Designing a minibinder against a Puccinia striiformis DUF4219 protein

How does a small helical protein grip a surface where oily side chains lie among charged and polar ones? Covering a leucine is usually favorable, but covering an arginine or glutamine strips away water whose hydrogen bonds need replacing. This largely helical site on the DUF4219 domain-containing protein of Puccinia striiformis poses that problem.

Target sequence: MADYEAQTGKTNIPLLMETNFLQWSLRMLAYLRHLALSKYVLEPPLLGLAGAAAAAVATKHAEVVHILMNHIHETVFKTVVTPDIAEDPHAIWESIQSRFASASVNNKGRVWLRFM

Starting binder, 93 residues: SAFPFSEGLSLDTLKRIIKDAINEFNDIVGDESESPEMTQLMLEALEDYVEALIEYLEEVDVDEFGLFTEGEREALIRRLEILLEAIRAAKAQ

Predicted starting complex, target first:
Amino acid sequence: MADYEAQTGKTNIPLLMETNFLQWSLRMLAYLRHLALSKYVLEPPLLGLAGAAAAAVATKHAEVVHILMNHIHETVFKTVVTPDIAEDPHAIWESIQSRFASASVNNKGRVWLRFM
Amino acid sequence: SAFPFSEGLSLDTLKRIIKDAINEFNDIVGDESESPEMTQLMLEALEDYVEALIEYLEEVDVDEFGLFTEGEREALIRRLEILLEAIRAAKAQ
């Protein structure tokens, strides 16, 4: 009981579902900023790196992907993570925003995001 | 932008969005177990979200889409400005 609460009490980020997108997004972004990892979801991957620099970036990408995937509910996972983007935290973040950024909660109108 | 909004949002959807934003504000400021640094970062993210929503409402063409009236738009903006003031006051603490 106590250790269960201690493990969940740090930053309470729920598993992403259609009903909690705002809460999830705000808390996930705050958490990633706290870890100094938010740039890997907000900016496209840097291209053309080689050697140790490429390896360091790949490590950071893997860390962020791991964090994101651990906070996505299984019923939503396949709608936002596809094999072609599964190693790209920016693409996963954009996929989630594109899926849920419209405040039309999975209902009538599909609203296309023009920034893409 | 972290929080893009697209055209065509209905009044009911906007009311739900505002309600959710108010609830999240209350959850953030009411969680005394959270570190001050994380609280500030969450309030900053919410501030950005509310600012983006006000900008959307100021620019959407309500007549073209027939979604709600100018009076309703102004009432929604007024609610969000009150929330934005509350967020900024909480960040200053």

All structures and effects on binding described here are computed predictions, not laboratory measurements. Each round alters the working design, meaning the best binder so far, and is judged against it. Changes are always to binder residues.

1. Q40R: keep or toss, binding-wise? Result: Keep; predicted binding improves. Position 40, in the binder's second helix, has no lasting contact with the target as either glutamine or arginine. Elsewhere, binder P4 settles against target Q97, but the contacts do not explain how the arginine helps. Q40R joins the working design.

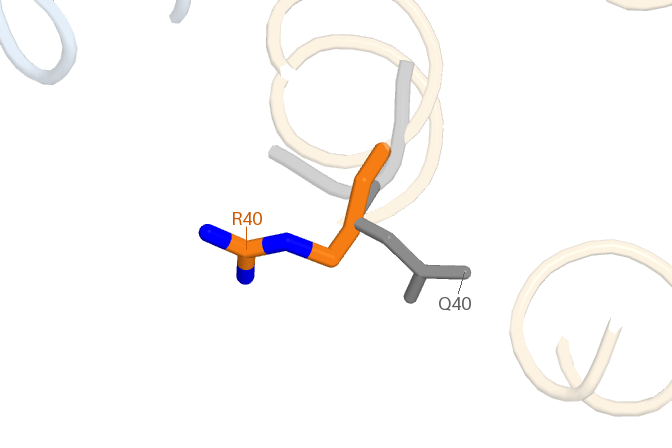
Q40R, with no target residue near enough to draw; close-ups show the old side chain in gray, the new one in orange and target residues in blue. Each close-up shows one of several predicted models, with close polar atoms joined by dashes; a bond that most other predictions lack is treated as absent in the text.

2. Does E24K reduce binding to the target? Result: Yes, predicted binding falls sharply. In the binder's first helix, E24 hydrogen-bonds to target Q23, lies against Q23 and L26, and forms a salt bridge with R27. With lysine, no reliable complex is predicted. A likely reason is that a positive charge now faces the target's arginine.

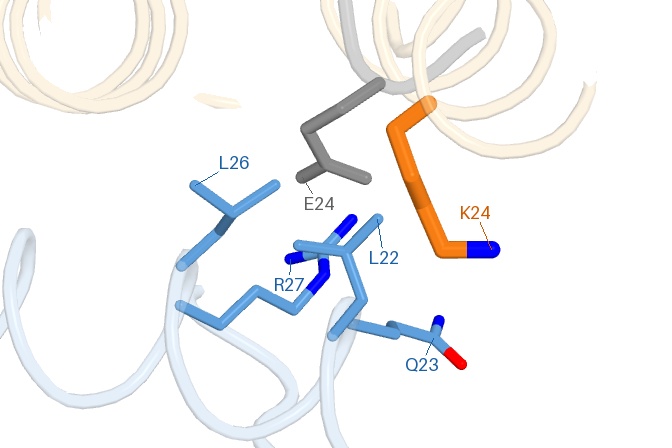
E24K beside target L22, Q23, L26 and R27.

3. Does the binder bind the target better with E34L and Y49A? Result: No, it is predicted to bind far worse. Binder E34, in a loop, only grazes target K10 and T11, while Y49, in the second helix, rests on target L22. The altered binder cannot be placed with confidence. Losing the aromatic ring or putting leucine near polar residues could each be responsible.

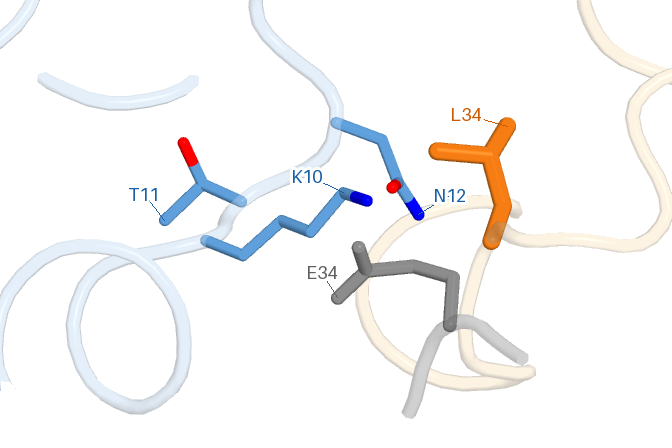
E34L beside target K10, T11 and N12.

4. Tighter or looser binding after E24L and E34N? Result: Much looser, by prediction. Leucine cannot reproduce the hydrogen bond and salt bridge from binder E24 to target Q23 and R27, and asparagine removes a negative charge near target K10. No dependable binding arrangement emerges, and the cost cannot be divided between the two changes.

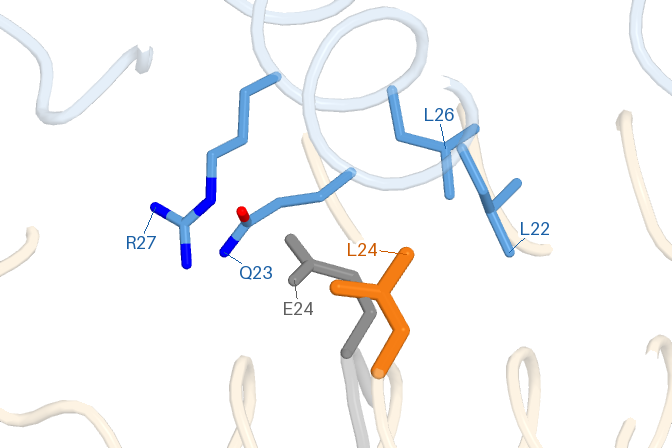
E24L beside target L22, Q23, L26 and R27.

5. Would A45S be considered an affinity-maturing change? Result: No, it erodes predicted affinity. Binder A45, in the second helix, sits against target L26. Serine retains that contact and adds a hydrogen bond to target R33, but the binder shifts: its F3 leaves target L26 and L29, and its P4 leaves Q97. The new bond apparently does not repay the lost packing.

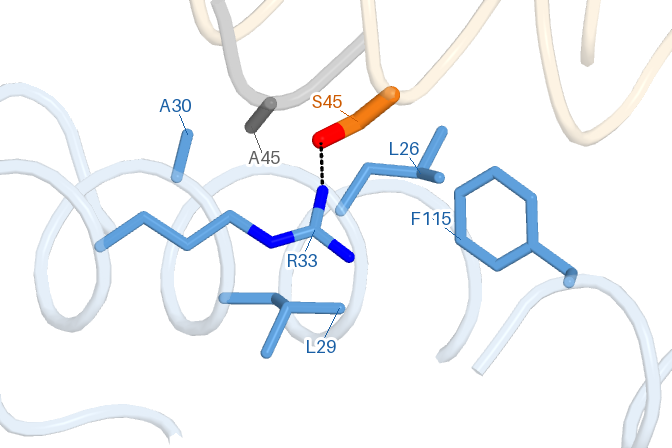
A45S among target L26, L29, A30, R33 and F115.

6. D20A with Y49L: keep or toss? Result: Toss; modelled binding worsens. Position 20, in the binder's first helix, only brushes target L22 before and after. At binder position 49, tyrosine covers target L22, whereas leucine meets L26. The binder moves, bringing its F5 onto target W112 but losing the contacts of its F3 and P4. The smaller side chain may cover the leucine patch less well, though D20A could contribute.

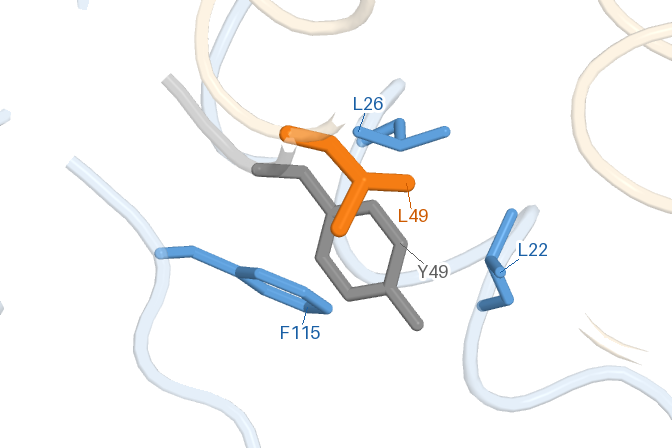
Y49L beside target L22, L26 and F115.

7. Does M42S reduce binding to the target? Result: Yes, the predicted loss is large. Binder M42, in the second helix, lies against target R27 and A30, and with serine there is no trustworthy model of the complex. A short, polar side chain probably cannot cover the alanine and the hydrocarbon stem of the arginine.

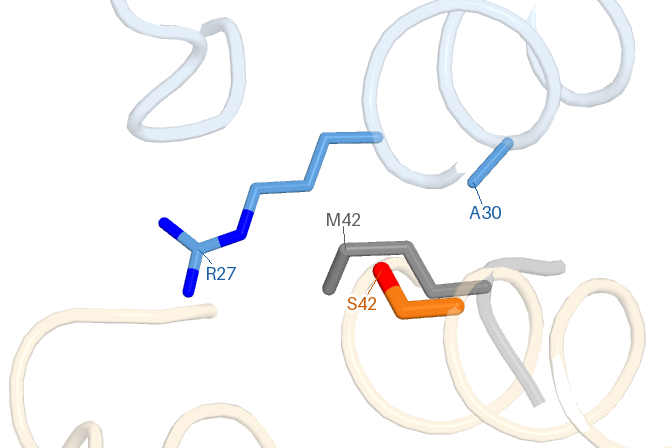
M42S beside target R27 and A30.

8. Does the binder bind better with S33D? Result: No, predicted binding is about the same. Binder S33, in a loop, skims target K10, and aspartate finds no lasting partner despite the lysine's opposite charge. Binder E34 gains a hydrogen bond to target T11 while binder P4 loses target Q97, perhaps an even trade. The working design retains serine.

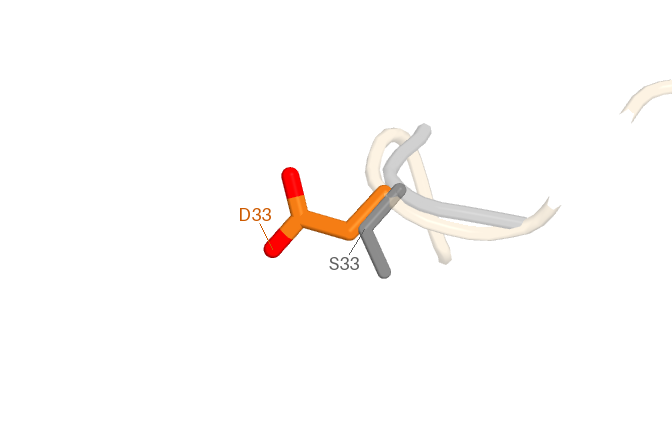
S33D, with no target residue near enough to draw.

9. Tighter or looser binding after E34T? Result: Looser, as modelled. Where the binder's glutamate lightly touches target K10 and T11, threonine hydrogen-bonds to target N12, as does binder D31. The binder also shifts, taking its F3 off target L26 and L29 and its P4 off Q97. As in round 5, added hydrogen bonds seem worth less than the packing lost.

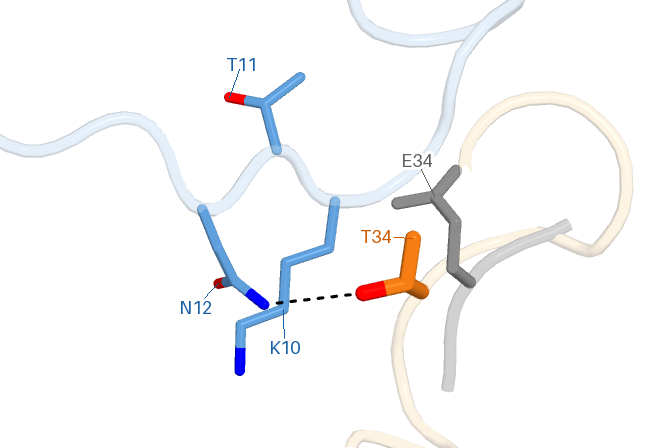
E34T beside target K10, T11 and N12.

10. Would E24Q with M42I count as affinity-maturing? Result: Yes, predicted affinity rises greatly. Binder Q24 trades the salt bridge with target R27 for a hydrogen bond, gives up the bond to Q23, and now lies against L22 as well as Q23 and L26. Binder I42 meets target R27 and A30, as methionine does. In the shifted complex, binder F3 loses target L26 and binder M38 loses target Y31. A neutral amide may suit the nearby leucines, and isoleucine may fit more snugly, but neither change is tested alone. Both enter the working design.

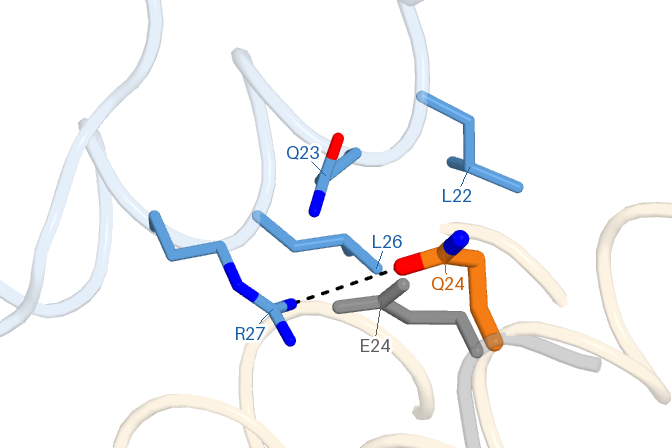
E24Q beside target L22, Q23, L26 and R27.

11. Q24L: keep or toss? Result: Toss; computed binding is far worse. Leucine still contacts target L22, Q23 and L26 but cannot hydrogen-bond to R27. The binder repositions: its L9 and I17 reach target W112, its S33 bonds to N12, and its A45 leaves L29. Position 24 appears to need a side chain that can accept a hydrogen bond, as glutamate and glutamine can and lysine and leucine cannot.

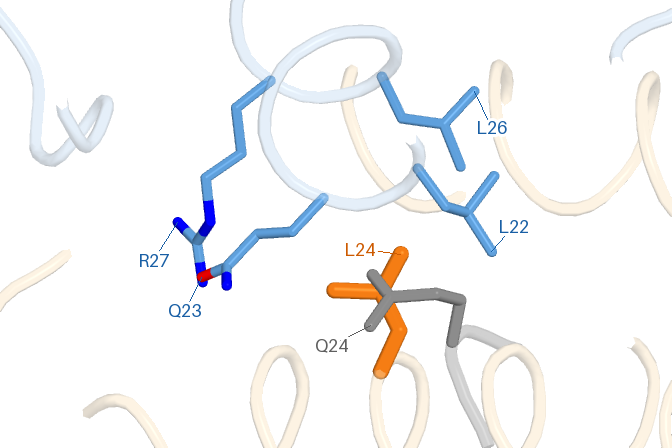
Q24L beside target L22, Q23, L26 and R27.

12. Do A21D and Y56R reduce binding? Result: Yes, they are predicted to reduce it severely. Position 21, in the binder's first helix, grazes target L22 either way. In the second helix, Y56 has no stable partner, while arginine reaches target W112. As the binder shifts, its S33 gains a bond to target N12, its M38 regains Y31, and its A45 loses L29. A charge beside the target's leucine may be costly, or either change may disturb the binder's own fold.

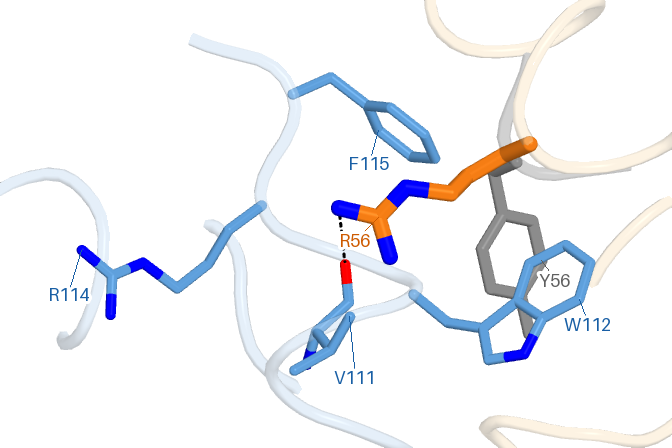
Y56R beside target V111, W112, R114 and F115.

13. Does the binder bind better with L46V? Result: No, worse in the prediction. Both side chains touch target L26 from the second helix. The binder moves, however, and its D27 gains a salt bridge with target R27 while its A45 loses target L29. Valine branches close to the backbone, which may fit this helical position poorly.

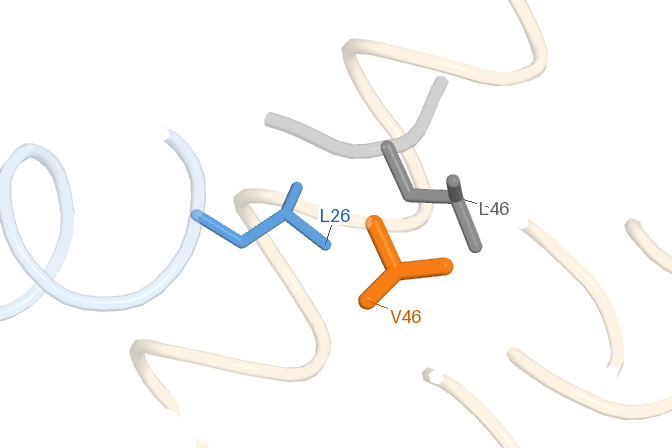
L46V beside target L26.

14. Tighter or looser binding after L46A? Result: Neither, really, as predicted binding hardly moves. Alanine still touches target L26, and binder L9 and T13 gain contact with target S102. Lost bulk is therefore an unlikely explanation for the valine result; shape, or the greater ease with which alanine and leucine form helices, fits better. The working design retains leucine.

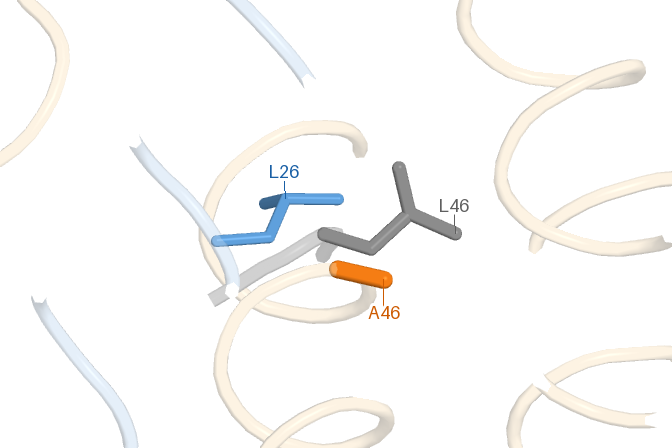
L46A beside target L26.

15. Would G8P with L9V be considered affinity-maturing? Result: No, expected affinity drops. Neither of these binder loop positions holds a steady contact with the target before or after, yet the binder shifts and its A45 loses target L29. Proline may restrict the loop unfavorably, but the contacts leave the cause open.

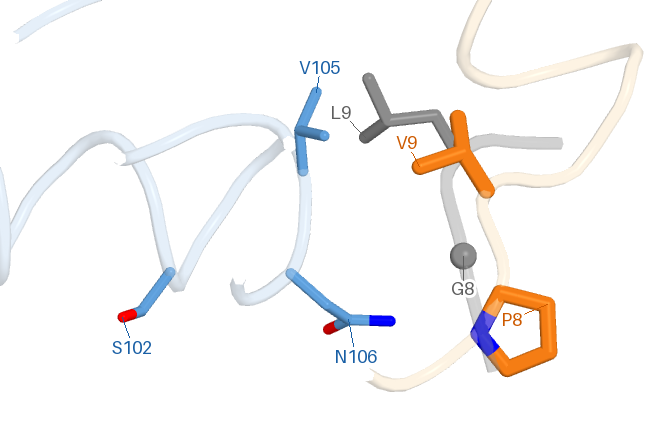
G8P and L9V near target S102, V105 and N106.

16. P4V: keep or toss? Result: Keep; binding is predicted to improve. In the current working design, P4 in the binder's N-terminal loop has no persistent target contact, whereas valine rests against target Q97. The binder adjusts, and its S6 forms a backbone-to-backbone hydrogen bond with target A101 and touches S102. Removing the proline ring plausibly frees the loop to lie along the target. P4V is carried forward.

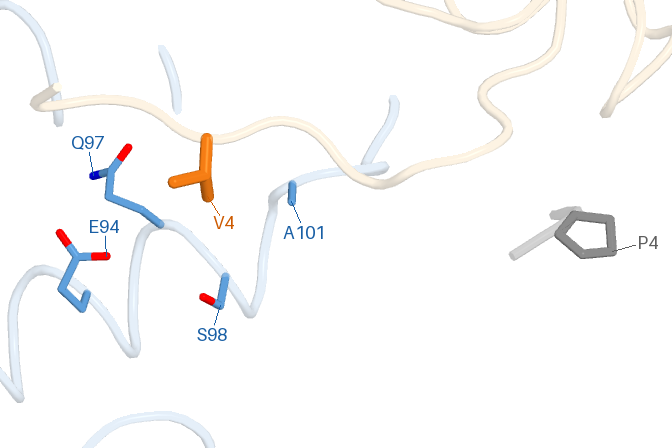
P4V beside target E94, Q97, S98 and A101, with the old binder laid onto the new pose.

17. Do E37R and L41M reduce binding? Result: No, predicted binding holds. In the binder's second helix, position 37 hydrogen-bonds to target H34 with either charge, plausibly because histidine can both donate and accept. Binder L41 contacts target A30 and H34, while methionine contacts R33 and H34. The binder shifts and its D27 pairs with target R27, but with no clear gain the changes are not adopted.

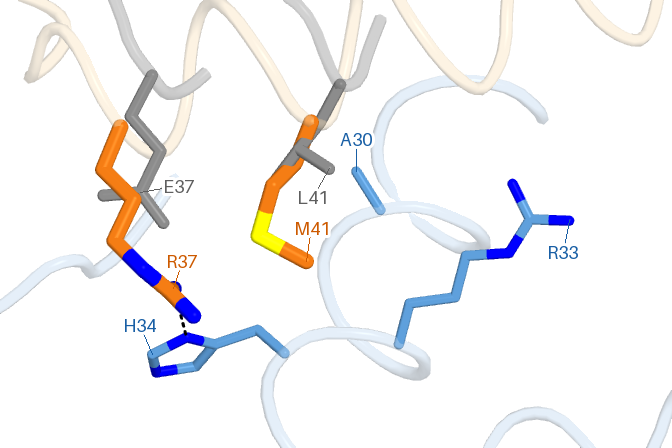
E37R and L41M beside target A30, R33 and H34.

The best design overall comes from round 16 and carries P4V, E24Q, Q40R and M42I. It is predicted to bind far better than the starting binder, and its interface is modelled with confidence.

Final sequence: SAFVFSEGLSLDTLKRIIKDAINQFNDIVGDESESPEMTRLILEALEDYVEALIEYLEEVDVDEFGLFTEGEREALIRRLEILLEAIRAAKAQ

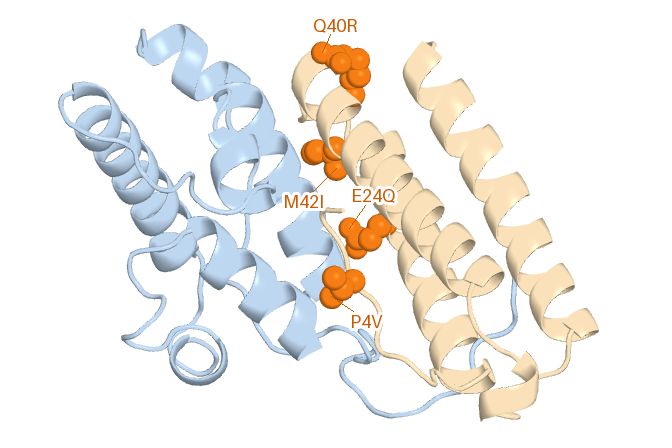
The final complex, with the target in pale blue, the binder in pale orange and side chains that differ from the start as orange spheres.

What does this target want from a binder? The predictions favor nonpolar cover for target L22, L26, L29 and A30, with a compatible polar group near R27. At binder position 24 they favor glutamine, tested together with isoleucine at 42. Its hydrogen bond to target R27 is absent from the final model, where binder E34 pairs with that arginine, so that bond alone may not explain the preference. Along the binder's second helix, they favor a substantial hydrophobic side chain at 42, alanine over serine at 45, leucine or alanine at 46, and probably tyrosine at 49, which is never changed alone.

Around this center, binder M38 and L41 cover target A30 and H34, binder E37 hydrogen-bonds to that histidine, and binder D48 pairs with target R33. The binder's N-terminal loop extends the interface, with F3 against target L29, V4 against target Q97, and backbone hydrogen bonds to target W93 and A101. Arginine is favored at binder position 40, for no evident reason. In the binder, the predictions argue against lysine or leucine at 24, threonine at 34, serine at 42 and valine at 46, and against assuming that a new hydrogen bond or salt bridge will repay packing lost elsewhere.